# Fitting a nanobody to a DUF7674 domain

The DUF7674 domain-containing protein from Alteromonadales presents a surface of helices and loops on which acidic side chains lie among aromatic rings. Each poses a different problem. A carboxylate gives up its water reluctantly, a ring offers nonpolar area only to a partner of suitable shape, and a binder must accommodate both at once.

The target sequence is: MSKIVIRRFLKDITQHFPEAVPLMEQHEKWAYTSRFEAFSELTNQAFNSGDIDKAIAYLNYMSDKFESASGIEAEYIDVYYVEHLFFSCTTQGIDLGWSLVPKNLQQLYINFHGLAPNKKL

The starting binder, a nanobody of 117 residues, is: QVQLVESGGGLVQAGGSLRLSCAASGITVSSYTMAWYRQDPGKQRALVARIDPKGRTNYDDSVKGRFTISRDNAKNTVHLQMNSLKPEDTAVYYCNAMDYQLQVQYWGQGTQVTVSS

A model of the two together, with the target as the first chain:
């Protein structure tokens, strides 16, 4: 049951954003967590390249999905999408991207990381 | 200076068990998100299991209920208990350490796991 839900979620991502397919296909079909995390990596690439339109589209898609998510879907968004946001991003990519992140996803990020990515020690 | 050294791989029959160990030096395993990844030919490494500094664990759905990640802070090691092994579990398994704040990660050299039918 949970496999079917996540497989459908991954398929929905690729139908909305075909550019995610090359990154996801770097992993085996069974590797749902890594394939899901590849979409976070795609979002990070949009931050780093200054592609605001794509970044907003990816973030709003996930924010909307989180608002209606079931237990396993919410877990995947939290753990495999939000936690990976901004990993290996440039300073400019972080500064651009954080303000674009919807509030619900910002809260997940801060809950895990303890602070916004543009707040350094 | 940071080293992660995997051990415990080998050949096992389907249905059997293996315990992988990752000995860390140059970092403290309790301060990092520690993980096991596997790599299949022609593919990128894929997450199998991870444990964060607070002790929260996450598993890929393909291994839930069969594999258990654990941490021994006194010995500075991380383990992957692999039960009910299937031929599909055959891969090179890598230990990984990640610190999200420092944006750094470290990899071991890998250990081969081979499950015969």

Numbering is sequential along each chain and follows no antibody scheme. All structures and binding effects here are model predictions, and experiments might show something different. Each trial mutates the best binder so far, called the reference, and is compared with it.

## Trial 1: R56D/Q103T

When R56D/Q103T is modeled, the complex is strongly destabilized. In the reference, R56 in CDR2 forms a salt bridge with target E83 and rests against target F112, while Q103 in CDR3 hydrogen-bonds to the target backbone at F86 and S88. The variant cannot be placed reliably. Repulsion between aspartate and target E83 is plausible, but the shorter threonine may also contribute.

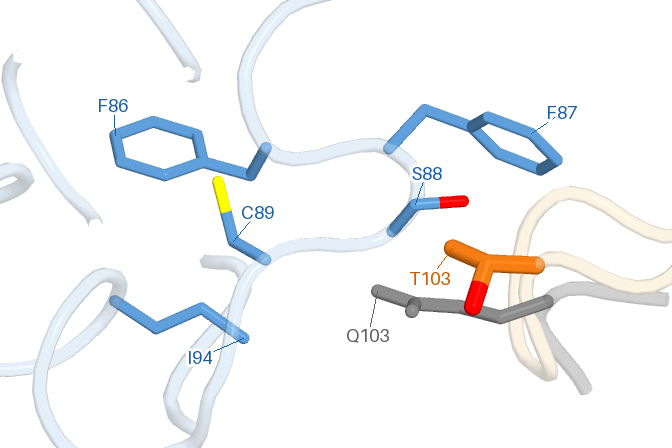
Q103T is overlaid on the reference pose near target F86, F87 and S88, with the old side chain gray, the new one orange and target residues blue. The close-ups each come from a single predicted structure, whose polar contacts are dashed; only those that persist from model to model count as bonds in the text.

## Trial 2: R50Y

The predicted effect of R50Y on binding is strongly unfavorable. Binder R50, in CDR2, pairs with target E83 and donates a hydrogen bond to the backbone of target V79. With tyrosine, no dependable binding geometry emerges. This single mutation suggests that a neutral ring cannot replace a positive charge beside the carboxylate.

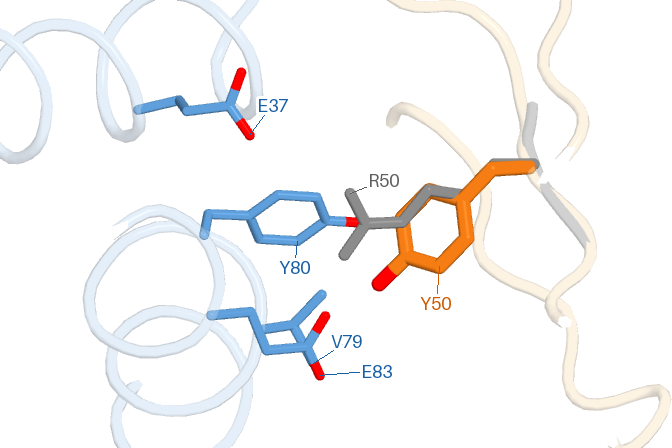
R50Y is overlaid on the reference pose beside target E37, V79, Y80 and E83.

## Trial 3: R50A/N58S

The expected effect of R50A/N58S is that binding gets much weaker. Alanine removes the charge that meets target E83, and serine shortens a CDR2 residue that only grazes target E75, V79 and Y80. The variant's placement is uncertain. Losing arginine is the likelier cause, although the mutations are not separated.

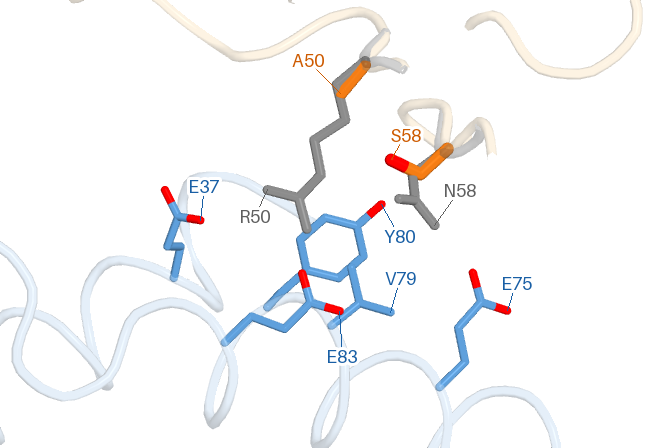
R50A/N58S is superimposed on the reference pose near target E75, V79, Y80 and E83.

## Trial 4: P53V/Q103P

The P53V/Q103P variant is predicted to bind far more loosely than the reference. Neither proline nor valine at CDR2 position 53 keeps a lasting contact with the target. Binder P103 lies against target F87 but lacks glutamine's hydrogen bonds to the target backbone. Proline has no donor and restricts its own backbone, either of which could hurt here.

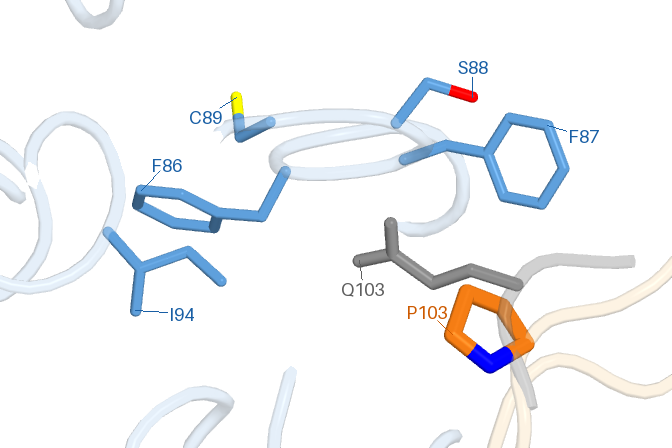
Q103P is shown with target F86, F87, S88 and C89.

## Trial 5: R56M/Q103L

For the R56M/Q103L variant, the computed strength of binding shrinks. Binder L103 packs against target F86 and F87 and makes a main-chain hydrogen bond with target S88, but M56 gives up arginine's contacts with target E83 and F112. The new packing, even with gains elsewhere, apparently does not repay the lost polar interactions.

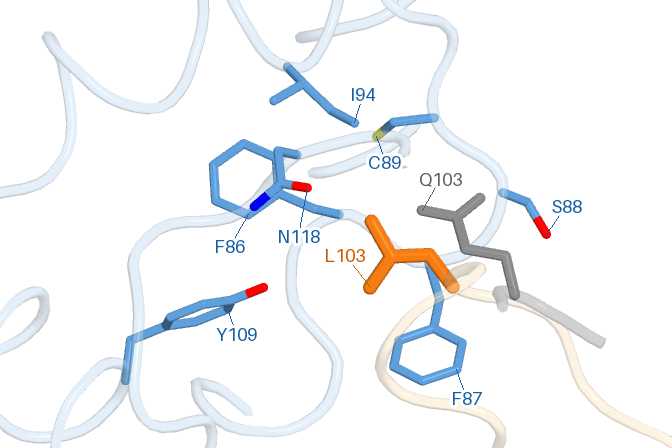
Q103L appears beside target F86, F87, S88 and I94.

## Trial 6: P53R/R56K

With the reference as the baseline, P53R/R56K leaves predicted affinity about the same. Binder R53 merely brushes target F112, and K56 brushes target V79 without bridging to E83. Meanwhile binder N58 gains a hydrogen bond to target E75. The bridge from position 56 therefore seems dispensable, at least while the loop remains positively charged. Neither mutation is kept.

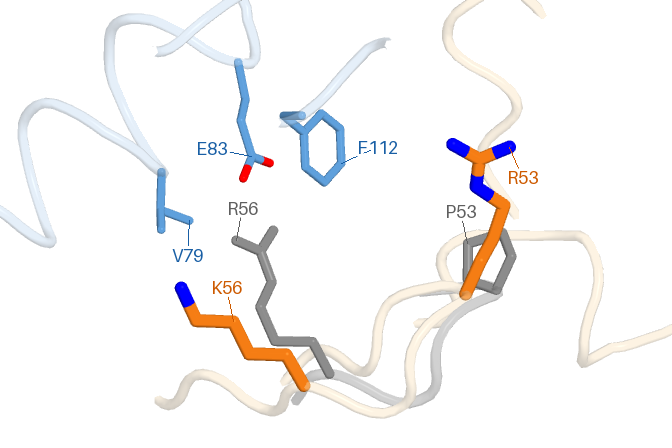
P53R/R56K is shown with target V79, E83 and F112.

## Trial 7: R50N/R56E

Modeling R50N/R56E gives a greatly destabilized complex. The binder loses the arginines that pair with target E83, and no credible pose is found. A neutral amide and a carboxylate probably leave that glutamate uncompensated and facing a like charge.

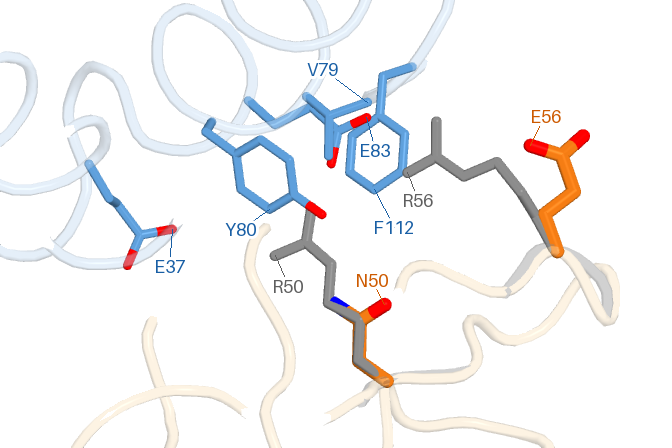
R50N/R56E is laid over the reference pose near target V79, E83 and F112.

## Trial 8: R56K/Q103K

The computed effect of R56K/Q103K on binding is unfavorable. Binder K56 again lacks the bridge to target E83. K103 lies along target F87 and hydrogen-bonds to the target backbone at C89 instead of F86 and S88. Since R56K is tolerated alongside P53R, suspicion falls on Q103K, though that extra arginine may have masked a cost.

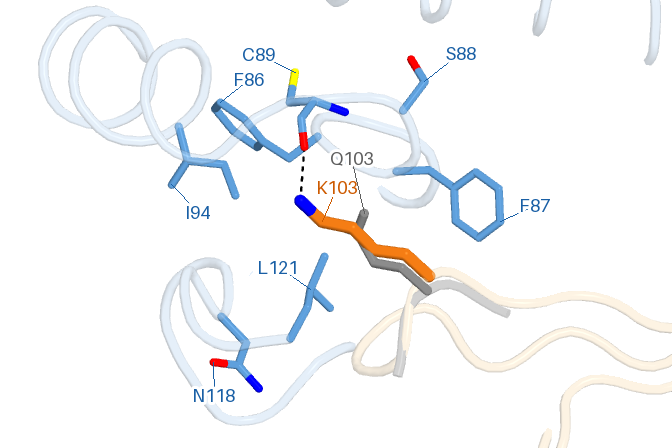
Q103K appears with target F86, F87, S88 and C89.

## Trial 9: D52R

With D52R, binding is expected to get neither appreciably stronger nor weaker. The CDR2 aspartate only skims target F112, whereas arginine packs against it and forms a salt bridge with target E83. However, binder R56 loses its own bridge, and Q103 loses its bond to target F86. One cation seems simply to displace another, and the starting design remains the reference.

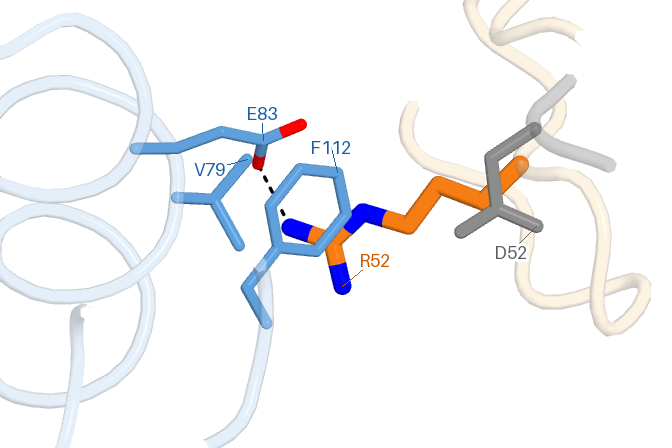
D52R is shown beside target V79, E83 and F112.

## Trial 10: R50L/Y59H

The R50L/Y59H variant is predicted to be a much looser binder than the reference. Leucine cannot pair with target E83, and histidine replaces a CDR2 tyrosine in only glancing contact with target T33 and Y80. No trustworthy pose results, which again fits a need for positive charge at binder position 50.

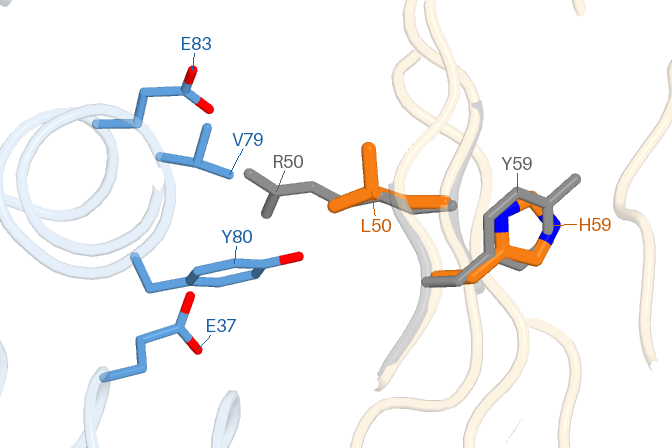
R50L/Y59H is overlaid on the reference pose with target E37, V79, Y80 and E83.

## Trial 11: R50H/Y100R

For R50H/Y100R, the modeled strength of binding falls sharply. Histidine is shorter than arginine and mostly neutral, so it is probably a poor partner for target E83. In CDR3, Y100R removes a ring that nestles against target F87, F112 and H113. The new contacts cannot be assigned with confidence, and either loss could matter.

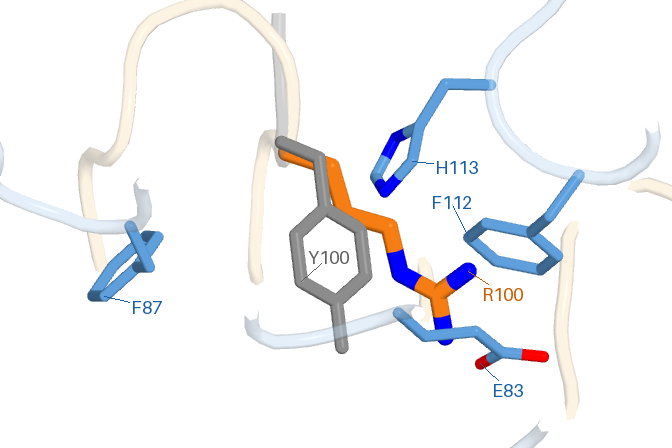
Y100R is superimposed on the reference pose among target E83, F87, F112 and H113.

## Trial 12: Q103Y

Relative to the reference, Q103Y raises predicted affinity for the target. Tyrosine surrenders glutamine's bonds to the target backbone at F86 and S88, but packs against target F87, N118 and K120 and hydrogen-bonds to the backbone of N118. A broad ring with a polar tip appears to span these target loops as the earlier replacements do not. Q103Y is carried forward.

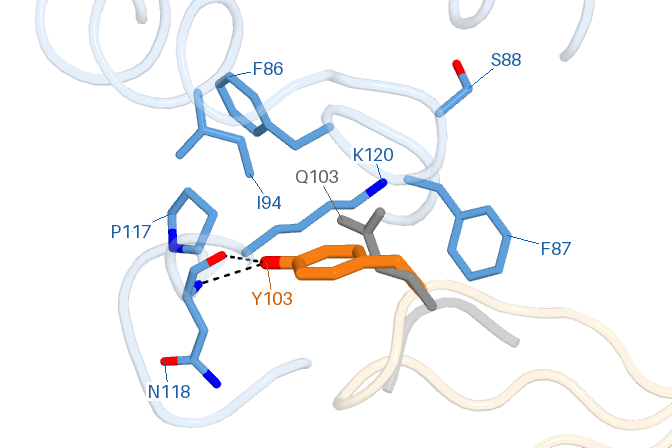
Q103Y is shown with target F87, I94, N118 and K120.

## Trial 13: N58L/Y100H

When N58L/Y100H is modeled, the complex is severely destabilized. In the new reference, binder N58 hydrogen-bonds to target E75, while Y100 bonds to target E83 and packs against target F87, F112 and H113. The variant has no well-defined pose. Leucine's lack of a polar group and histidine's smaller ring may both contribute.

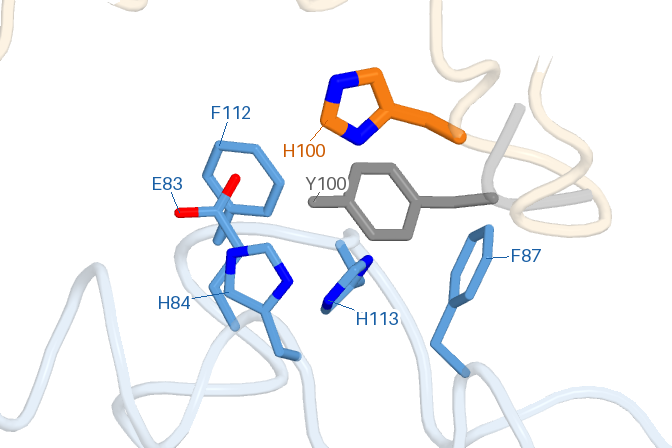
Y100H is laid over the reference pose near target E83, F87, F112 and H113.

## Trial 14: R56A/Y59D

The predicted effect of R56A/Y59D is highly unfavorable. Binder R56, which in this reference pairs with target D78, becomes an alanine with no persistent contact. D59 only grazes target Y80, and binder Y103 loses its packing against target N118. Both mutations make CDR2 more negative, which plausibly suits this acidic surface poorly.

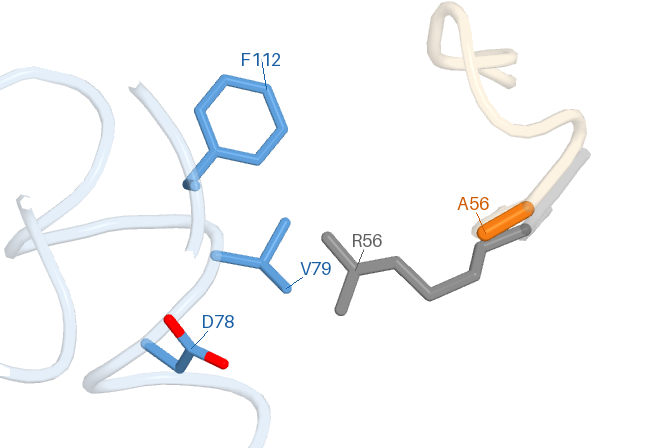
R56A appears beside target D78, V79 and F112.

## Trial 15: R50K/M98I

The expected effect of R50K/M98I is that binding gets stronger. Binder K50 preserves the salt bridge with target E83, and I98 in CDR3 rests on target F87 as methionine does. Contacts do not explain the gain, since binder R56 loses its bridge to target D78 and Y100 disengages from target E83. Lysine evidently supplies the needed charge, but neither mutation can be credited alone. Both enter the reference.

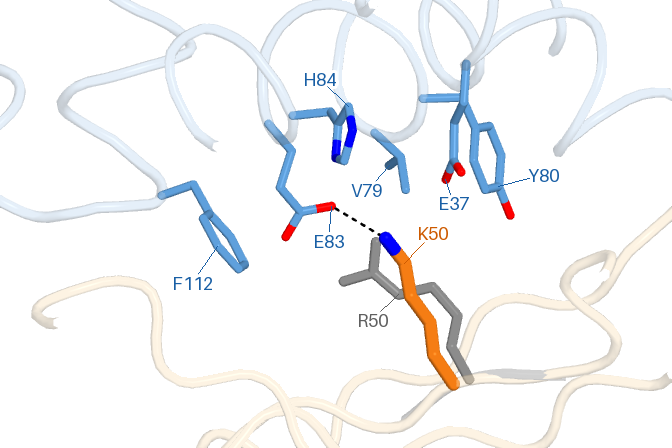
R50K is shown with target V79, Y80, E83 and H84.

## Trial 16: K50R/R56Q

The K50R/R56Q variant is computed to bind more loosely than the reference. Restored R50 keeps the bridge to target E83 and adds packing against target V79, while Q56 loses arginine's faint touch on target F112. The contacts offer no clear explanation. Lysine may fit binder position 50 better, or a charge at position 56 may attract the target from a distance.

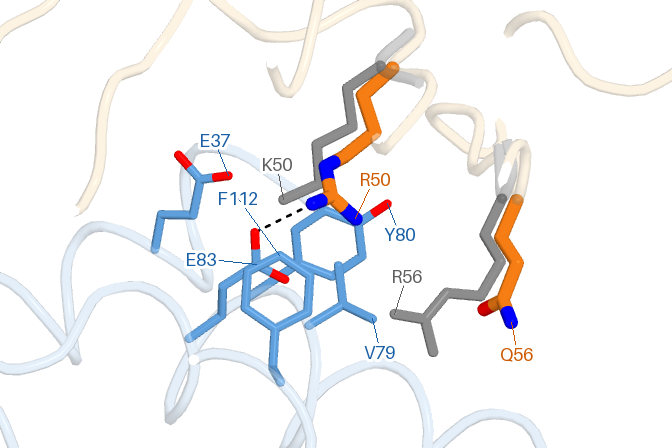
K50R/R56Q appears with target V79, Y80, E83 and F112.

## Trial 17: I98P/Y103M

For the I98P/Y103M variant, predicted binding strength declines. Both new residues still meet target F87, but methionine lacks tyrosine's packing against target I94, N118 and K120 and its hydrogen bond to the N118 backbone. That loss is a reasonable explanation, although proline may also distort the base of CDR3.

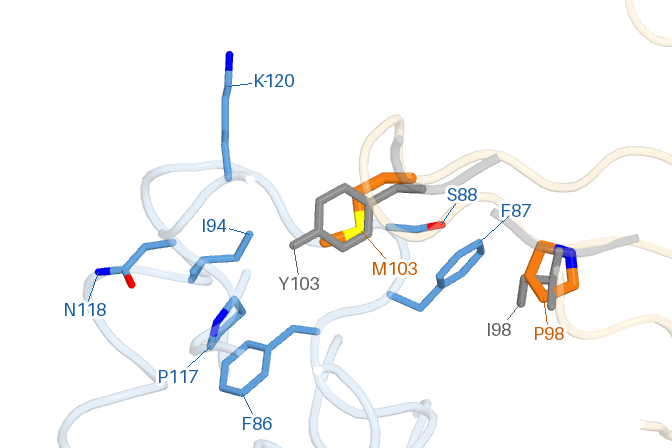
I98P/Y103M is shown near target F87, I94, N118 and K120.

## Trial 18: D52F/Y59T

Against the reference, D52F/Y59T greatly lowers predicted affinity. Binder F52 presses against target E83 and F112, T59 retains only a light touch on target Y80, and binder N58 loses its packing with target V79. Because arginine is tolerated at position 52, bulk alone is an unlikely cause. A nonpolar ring may instead strip water from target E83 without offering a countercharge.

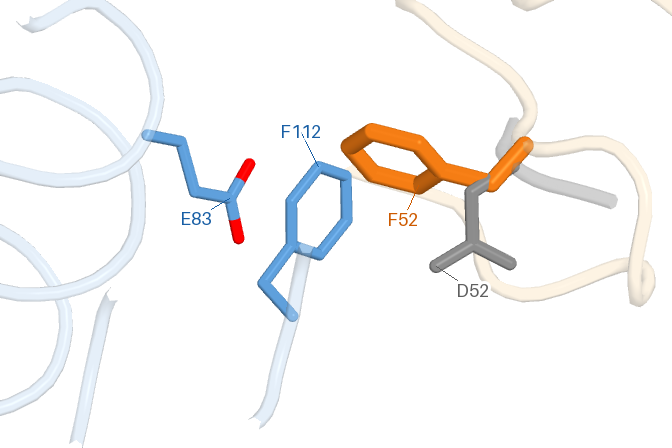
D52F appears beside target E83 and F112.

## Trial 19: T57P/Y59T

When T57P/Y59T is modeled, the complex is stabilized. CDR2 position 57 has no sustained target contact before or after, and T59 only skims target Y80. The gains lie in the binder's framework, where D40 hydrogen-bonds to target W30, D60 packs against target Y32, and D61 meets target I6. Proline may stiffen CDR2, or the pair may adjust how the framework sits. Both mutations are kept. The presence of Y59T here also points toward D52F as the liability in the preceding trial.

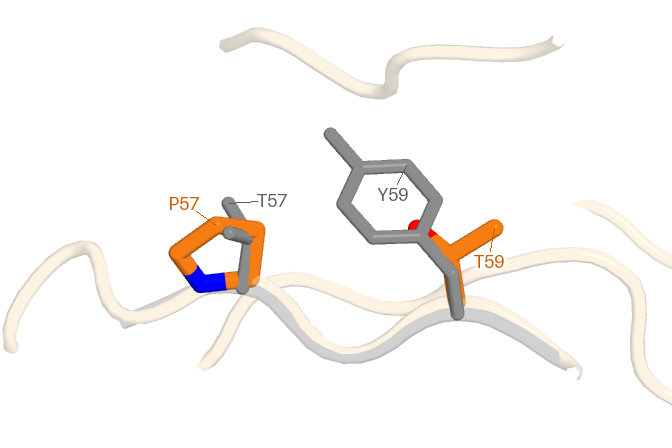
T57P/Y59T is shown with no target residue near enough to be drawn.

## The resulting design

The best design overall carries R50K/T57P/Y59T/M98I/Q103Y. It is predicted to bind far better than the starting nanobody, with a confidently modeled interface.

Its sequence is: QVQLVESGGGLVQAGGSLRLSCAASGITVSSYTMAWYRQDPGKQRALVAKIDPKGRPNTDDSVKGRFTISRDNAKNTVHLQMNSLKPEDTAVYYCNAIDYQLYVQYWGQGTQVTVSS

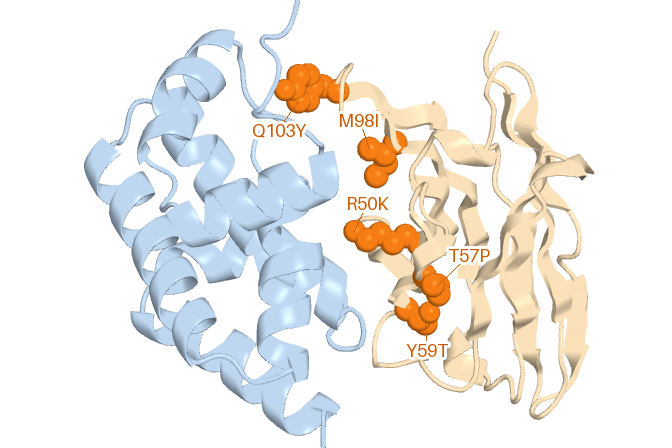
The whole final complex is shown with the target pale blue, the binder pale orange and the side chains that differ from the start as orange spheres.

## What this target wants from a binder

The predictions most consistently favor lysine or arginine at binder position 50, paired with target E83. They also favor keeping a positive charge at position 56, even without a direct salt bridge. An additional arginine at position 52 brings no clear benefit.

In CDR3, the favored arrangement surrounds target F87. A hydrophobic side chain at binder position 98 rests on the ring, Y100 extends to target F112 and H113, and Y103 reaches target N118 and K120. Tyrosine at 103 is the only improvement isolated by a single mutation. K50 with I98, and P57 with T59, are supported as pairs.

The framework supplies the rest of the modeled interface. Binder R38, D40 and K43 through A46 meet the target stretch from E25 to W30, while binder D60 through S62 cover target W30 through T33. These positions are never mutated, so their preferences remain untested.

The predictions argue against neutral residues at binder position 50 and, less directly because the mutations come in pairs, against added acids in CDR2, a nonpolar ring at 52, proline at 98 or 103, and replacement of Y100. Overall, they favor a binder that meets the target's central carboxylate with a positive charge and covers the neighboring rings with side chains that can both pack and hydrogen-bond.